The binder covers a mostly helical surface of a plasmid stabilization protein from Moraxella, where exposed leucines and valines form a nonpolar patch bordered by acidic side chains. It is a 94-residue minibinder that meets this surface with one face of a beta sheet.

Target sequence: MYTIEFDPDYEQELEFILTGIVLDYTVAYAEKIVAIIDDTIQTLKHQPKLFAIYADVPMYRKFLIDGKYAIFYIANDDAKTVRIVHIFPAVRDLPYLLQ

Starting binder sequence: MLKLFDLRELDLEDDDLGADKVRFNFLAMQKGDKILYVFHFKDDKPNIKEFIKKAIEQFKDKIDKITGVKNKTVDYFVTKSGDHLTIYIVIRVQ

This is the structural model for those sequences.
Amino acid sequence: MYTIEFDPDYEQELEFILTGIVLDYTVAYAEKIVAIIDDTIQTLKHQPKLFAIYADVPMYRKFLIDGKYAIFYIANDDAKTVRIVHIFPAVRDLPYLLQ
Amino acid sequence: MLKLFDLRELDLEDDDLGADKVRFNFLAMQKGDKILYVFHFKDDKPNIKEFIKKAIEQFKDKIDKITGVKNKTVDYFVTKSGDHLTIYIVIRVQ
């Protein structure tokens, strides 16, 4: 079973996204996004390679939340860790943002 | 039309939330009829239910004094990442 780590970049990016959701939409939608993220991360503890390698930046694997946000992570088999590194809106220029 | 409040008028005083026990960093933003406070905790985390209850009471009182509007709704949610706790409190002024 893999240990989950969170990158400070992810934490800051998530806060920015959730702030925008709350101001532009609703608390209920922010809670939905967080719940989906949490559920997906629990699955990654047992299936760290569930999602495909991101071809443009192959150090990352990528999954989508509600079709609207992309989460990037790194599965490290030697350390048995999943490091959650970034979250961005899915329509952003993702290769640029991952430099 | 959006009406902006001076963010300094919306800032919390240190003693509003029991600052002698909890060091907090917060962000206050306004958009439309919503005011958002975001609180960060790492080492010295509050009791979440007590913090929310106290914050709701003090935010409503502070906004009543500034705006004169008494019809407010408050929502909140929390996130945890590693050893970080973040509390989001949303006040809608109508």

The structures, and every effect on binding described here, are computed predictions rather than measurements.

In the starting design, binder Leu36, Phe77, Tyr88 and Val90 lie over the patch around target Leu18, Val22, Leu23 and Val27. On one side, binder Lys31 pairs with target Asp24; on the other, binder His40 hydrogen-bonds to target Glu15. Each variant is built on, and compared with, the best design so far, called the reference.

The first variant is H40N/D75M. It replaces binder His40, the partner of target Glu15, and binder Asp75, which rests against target Val27. With these swaps, predicted binding drops sharply. The binder can no longer be placed on the target with confidence. Asparagine may be too short to reach the glutamate, though the methionine could share the blame.

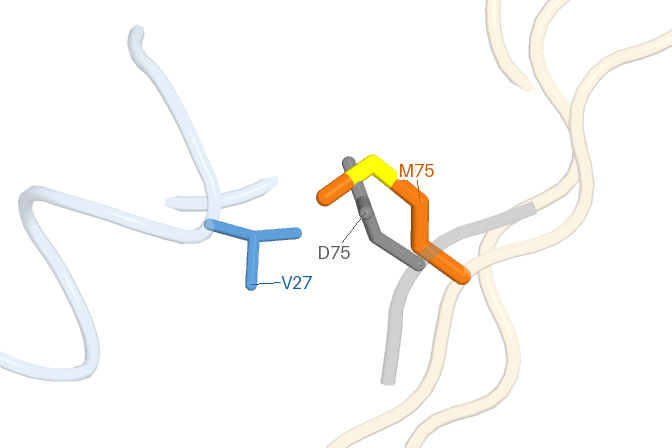
Binder swap D75M beside target Val27, with the old side chain in gray, the new one in orange and the target in blue. In every panel, a dashed line is a polar contact in that particular model; the description keeps to bonds found in a majority of the models.

K34H/S81H changes binder Lys34, which hydrogen-bonds to the backbone of target Val22 and Tyr25 and leans on Leu23, and binder Ser81, which touches target Phe6. When the pair is introduced into the reference, modelled binding holds about steady, and neither swap is kept. His34 only grazes target Val22 and Leu23, His81 still meets Phe6, and binder His40 settles against target Glu15. Either the lysine's hydrogen bonds are dispensable or other changes offset their loss.

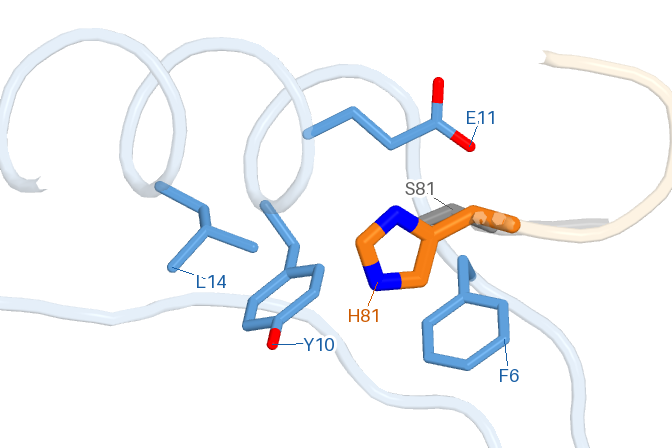
Binder swap S81H with target Phe6, Tyr10, Glu11 and Leu14.

In K31H/D75V, the outgoing lysine lies along target Leu23 and forms a salt bridge with Asp24, while the aspartate touches target Val27. For predicted binding, the pair is detrimental. His31 stays on target Leu23 and bonds to its backbone, and Val75 keeps the Val27 contact. The missing salt bridge is the likeliest cost, since histidine is shorter than lysine and usually uncharged.

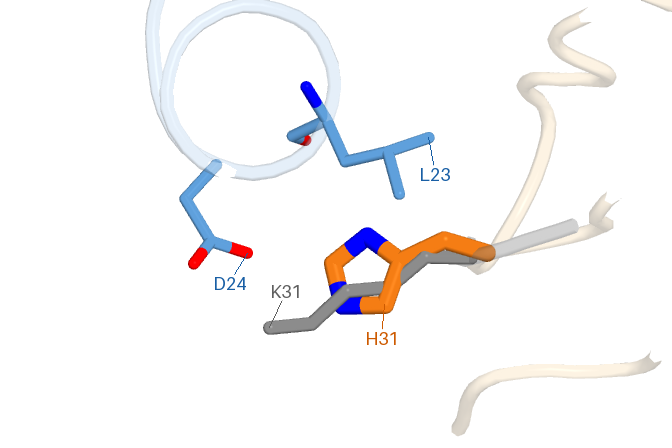
Binder swap K31H with target Leu23 and Asp24.

F77M/Y88E exchanges two binder aromatics: Phe77, which spans target Leu18, Val22, Val27, Ala30 and Glu31, and Tyr88, which sits on target Leu18. This variant is predicted to bind far more loosely. No reliable arrangement of the complex emerges. Methionine probably covers the patch less well than a broad ring, and glutamate would bring negative charge to a leucine with acidic neighbours.

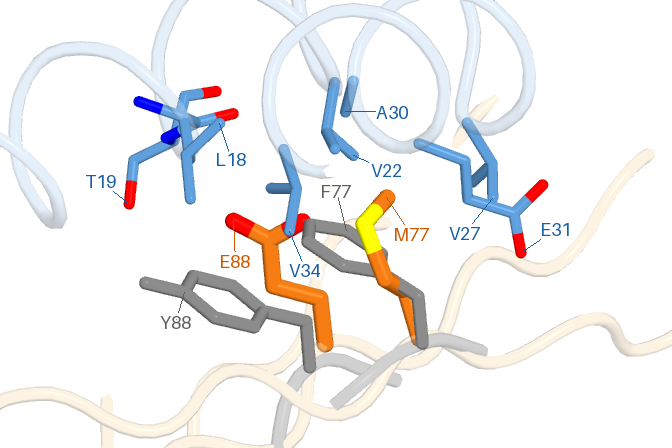
Binder swaps F77M/Y88E, overlaid on the earlier design's pose, with target Leu18, Thr19, Val22, Val27, Ala30, Glu31 and Val34.

T79V/S81T alters two small residues on the binder's fourth strand, Thr79 against target Val34 and Ser81 against target Phe6. Predicted binding rises, and this variant becomes the reference. Thr81 reaches target Tyr10 and Glu11 as well as Phe6, Val79 lightly brushes target Leu14, Leu18 and Val34, and binder His40 adds packing against target Glu15. Both swaps add nonpolar character with little bulk, which plausibly suits this surface, but their contributions cannot be separated.

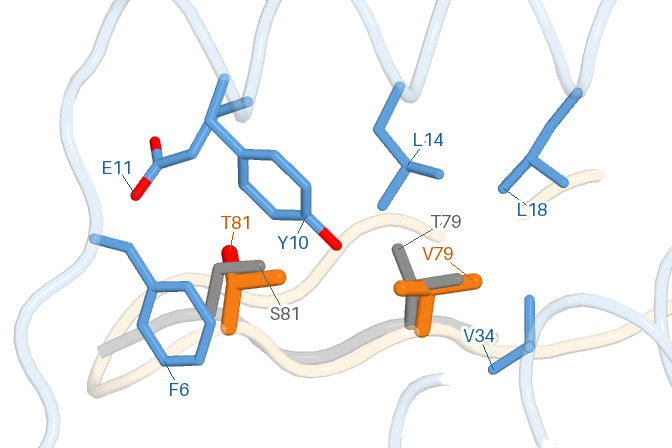
Binder swaps T79V/S81T with target Phe6, Tyr10, Glu11, Leu14, Leu18 and Val34.

H40R/Y88H replaces the binder histidine on target Glu15 and the tyrosine on target Leu18. Once these swaps enter the reference, computed binding declines. Arg40 forms a salt bridge with target Glu11, while His88 leaves Leu18 to hydrogen-bond with Glu15. Binder Val38 loses target Glu15, although binder Val79 gains packing on target Leu18 and binder Leu2 and Lys34 add contacts with target Leu23. The new interactions apparently do not repay the loss of the original arrangement.

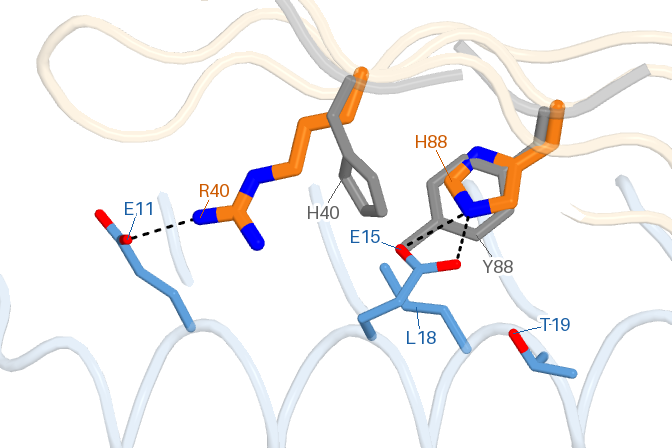
Binder swaps H40R/Y88H with target Glu11, Glu15, Leu18 and Thr19.

M1N/I66R involves binder Met1, in a loop, and Ile66, in the first helix, neither of which has a lasting contact with the target. The computed effect on binding is strongly detrimental. The binder's placement becomes uncertain, which direct contacts do not explain. One possibility is that arginine in place of a hydrophobic helix residue disturbs the binder's own fold.

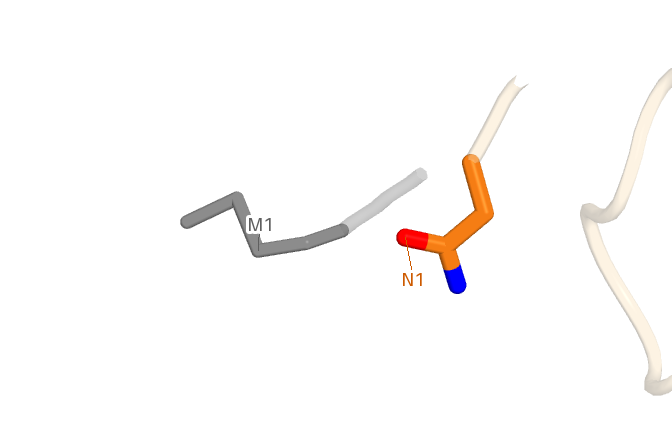
Binder swap M1N, overlaid on the earlier design's pose, with no target residue near enough to draw.

K34R/V38D changes the binder lysine that bonds to the target backbone at Val22 and Tyr25, and the valine that rests on target Glu15. This binder is expected to hold the target much more loosely. It has no well-defined bound position. Repulsion between the new aspartate and target Glu15 is a natural suspect, though the arginine may also contribute.

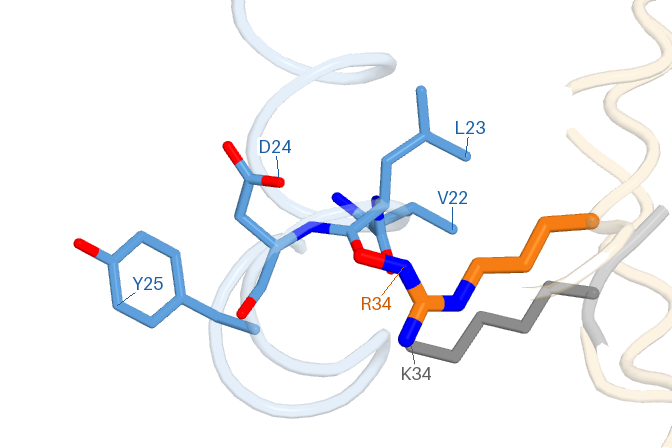
Binder swap K34R with target Val22, Leu23, Asp24 and Tyr25.

D83N/T86I takes in binder Asp83, in a loop, and Thr86, on the fifth strand, both without steady target contacts. With this pair in place, modelled binding drops. Asn83 stays clear of the target, and Ile86 just skims target Glu15. Binder Val38 loses that glutamate, while binder Tyr88 gains a bond to its backbone and a contact with target Thr19, and binder Val79 meets target Leu18. The larger isoleucine may shift how the sheet sits.

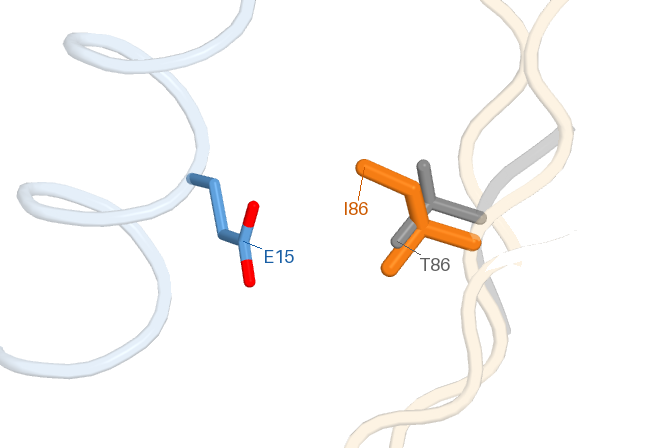
Binder swap T86I with target Glu15.

In L27E/Y88F, the old leucine makes only glancing contact with target Glu15, and the tyrosine lies on target Leu18. When both are swapped in the reference, predicted binding declines steeply. The complex is too uncertain for contacts to be assigned. A glutamate near target Glu15 probably meets repulsion, and the lost tyrosine hydroxyl may matter too.

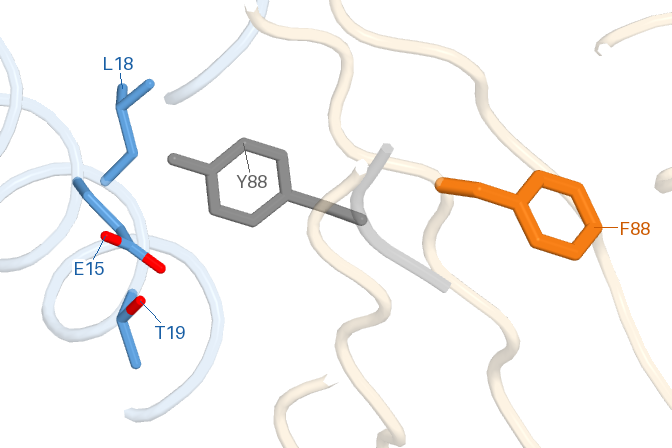
Binder swap Y88F with target Glu15, Leu18 and Thr19.

Y37T/N47S changes binder Tyr37, on the third strand, and Asn47, in a loop; neither consistently touches the target. For modelled binding, the pair is beneficial, and it is carried into the reference. The new residues remain off the interface, while packing against target Glu15 passes from binder His40, which keeps its hydrogen bond, to binder Tyr88. These contacts do not clearly explain the gain. Since position 37 lies between binder Leu36 and Val38, a subtle adjustment of that strand is conceivable.

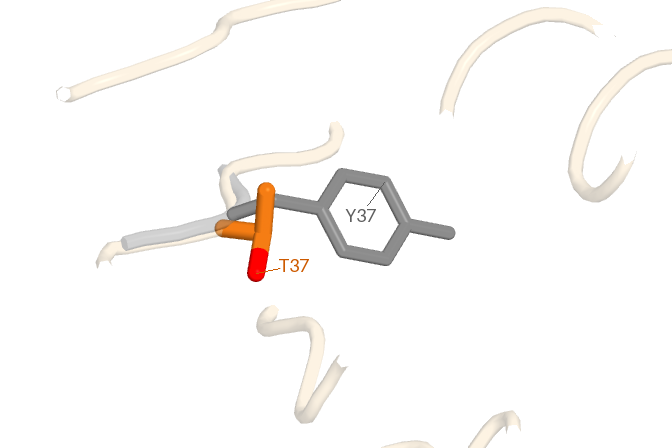
Binder swap Y37T, with no target residue near enough to draw.

M29L/H40R replaces binder Met29, which in this reference rests on target Thr19, and His40, bonded to target Glu15. The result is predicted to bind far less tightly. Arg40 makes a salt bridge with that glutamate, but Leu29 has no lasting contact, binder Lys31 loses target Leu23 and Asp24, and binder Leu36 loses target Val22. A new charge pair seems poor compensation for loosening the other side of the interface.

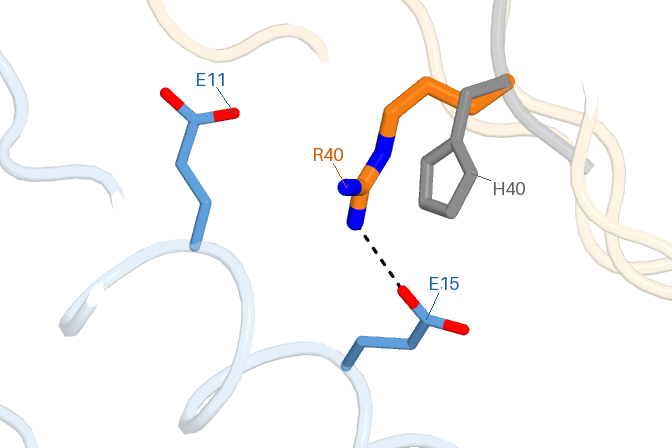
Binder swap H40R with target Glu11 and Glu15.

T86I/Y88H combines swaps at binder Thr86, which has no steady target partner, and Tyr88, now against both target Glu15 and Leu18. Computed binding falls a long way. His88 retains only target Leu18, Ile86 grazes target Glu11, and binder Leu36 comes away from target Val22. The smaller, more polar ring may fill the site poorly, although each swap has appeared in a weaker variant before and either could be responsible.

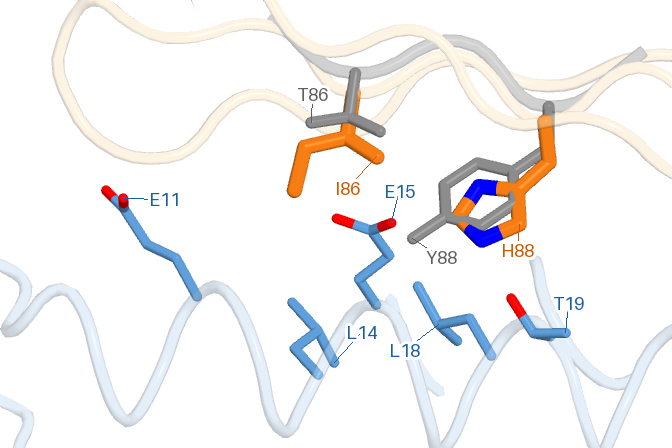
Binder swaps T86I/Y88H with target Glu11, Leu14, Glu15, Leu18 and Thr19.

K34I/T81E exchanges binder Lys34, with its bonds to the target backbone, and Thr81, currently touching target Phe6 and Glu11. When the reference takes these swaps, expected binding declines. Ile34 hardly reaches target Val22 and Leu23, and Glu81 lies against target Phe6, Tyr10 and Glu11, bringing two negative charges close together. Because K34H/S81H gives up the same backbone bonds without a net penalty, repulsion is the more likely cause.

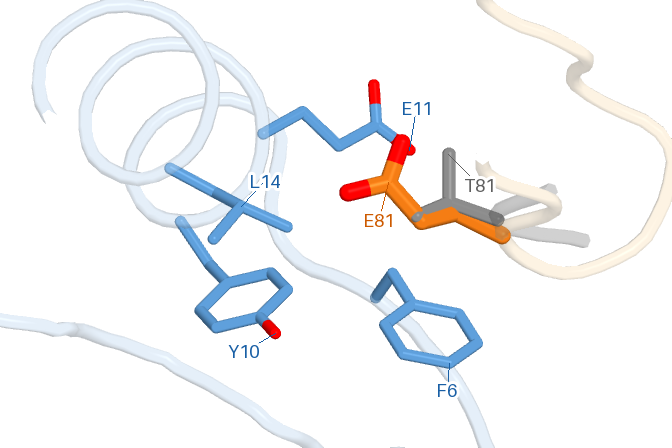
Binder swap T81E with target Phe6, Tyr10, Glu11 and Leu14.

K34R/L36F changes the same lysine together with binder Leu36, which sits among target Thr19, Val22 and Leu23. For predicted binding, this is highly detrimental. Arg34 bonds to the backbone of target Val22, Leu23 and Tyr25, and Phe36 keeps the leucine's partners, yet binder Met29 loses target Thr19 and binder Val38 loses target Glu15. The bulkier side chains may prop the sheet away from the helix.

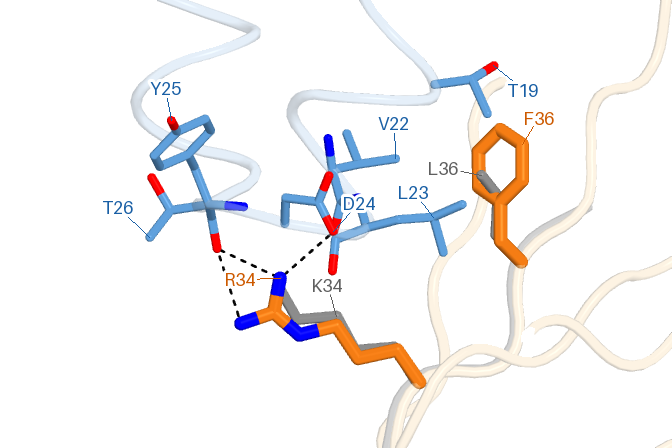
Binder swaps K34R/L36F with target Thr19, Val22, Leu23, Asp24, Tyr25 and Thr26.

H84K/Y88L replaces binder His84, in faint contact with target Glu11, and Tyr88, on target Glu15 and Leu18. This variant is modelled as binding much more weakly. No dependable binding geometry is found. Leucine lacks the reach, flat face and hydroxyl of tyrosine, which may account for the loss, though an effect of the lysine cannot be excluded.

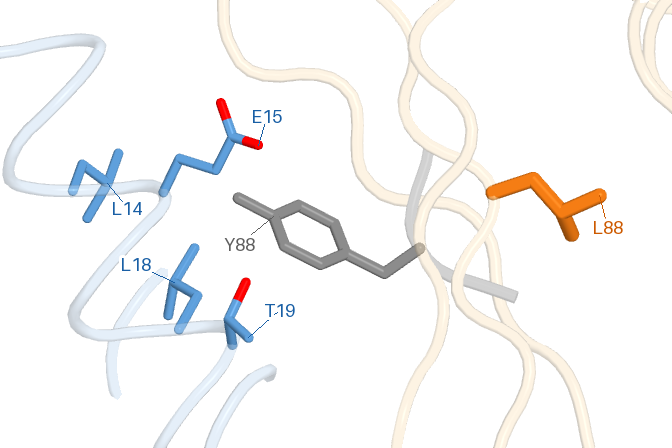
Binder swap Y88L, overlaid on the earlier design's pose, with target Leu14, Glu15, Leu18 and Thr19.

M29S/K34W alters the binder methionine on target Thr19 and the lysine that meets target Val22, Leu23 and Tyr25. With these swaps, predicted binding drops. Ser29 touches target Leu23 and Trp34 rests on target Val22, but binder Lys31 loses its packing and salt bridge, and binder Leu36 loses target Val22. That disruption appears to outweigh a new salt bridge from binder Arg23 to target Glu15 and a contact from binder Thr81 to target Tyr10.

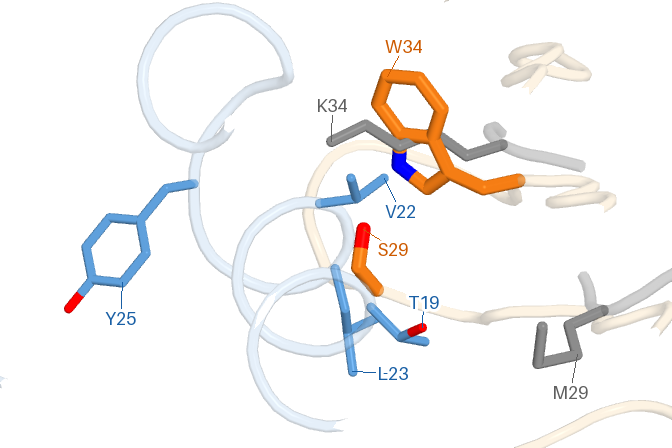
Binder swaps M29S/K34W with target Thr19, Val22, Leu23 and Tyr25.

The best design overall carries Y37T/N47S/T79V/S81T. It is predicted to bind far better than the starting design, and its interface is modelled with confidence.

Final binder sequence: MLKLFDLRELDLEDDDLGADKVRFNFLAMQKGDKILTVFHFKDDKPSIKEFIKKAIEQFKDKIDKITGVKNKTVDYFVVKTGDHLTIYIVIRVQ

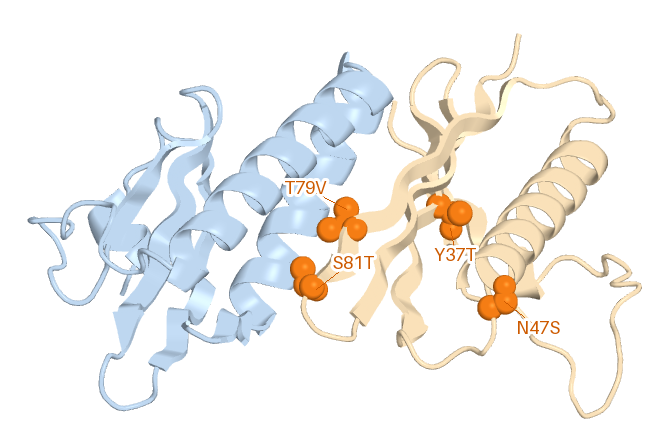
The whole final complex, with the target in pale blue, the binder in pale orange and the side chains that differ from the start as orange spheres.

The predictions favor a binder with a close-fitting nonpolar centre: Phe77 spread across target Leu18, Val22 and Val27, Val90 alongside it, Leu36 on target Thr19, Val22 and Leu23, and Tyr88 on target Glu15 and Leu18. Every variant that replaces this tyrosine fares worse. Around the centre, they favor binder Met29 on target Thr19, Lys31 paired with target Asp24, and Val38 and His40 at target Glu15. Small branched side chains suit binder positions 79 and 81, with valine near target Val34 and threonine near target Phe6. Away from the interface, binder Thr37 and Ser47 are favored together. Binder Lys34 is retained, though its backbone bonds may not be essential.

The predictions disfavor acidic residues at binder positions 27, 38 and 81, which lie near target glutamates, as well as extra bulk at positions 34 and 36 together, isoleucine at 86, arginine at 40 and possibly charge at 66. Because all swaps come in pairs, each preference for a single position is an inference. Across these variants, a new salt bridge or hydrogen bond does not improve predicted binding when existing packing is lost along with it.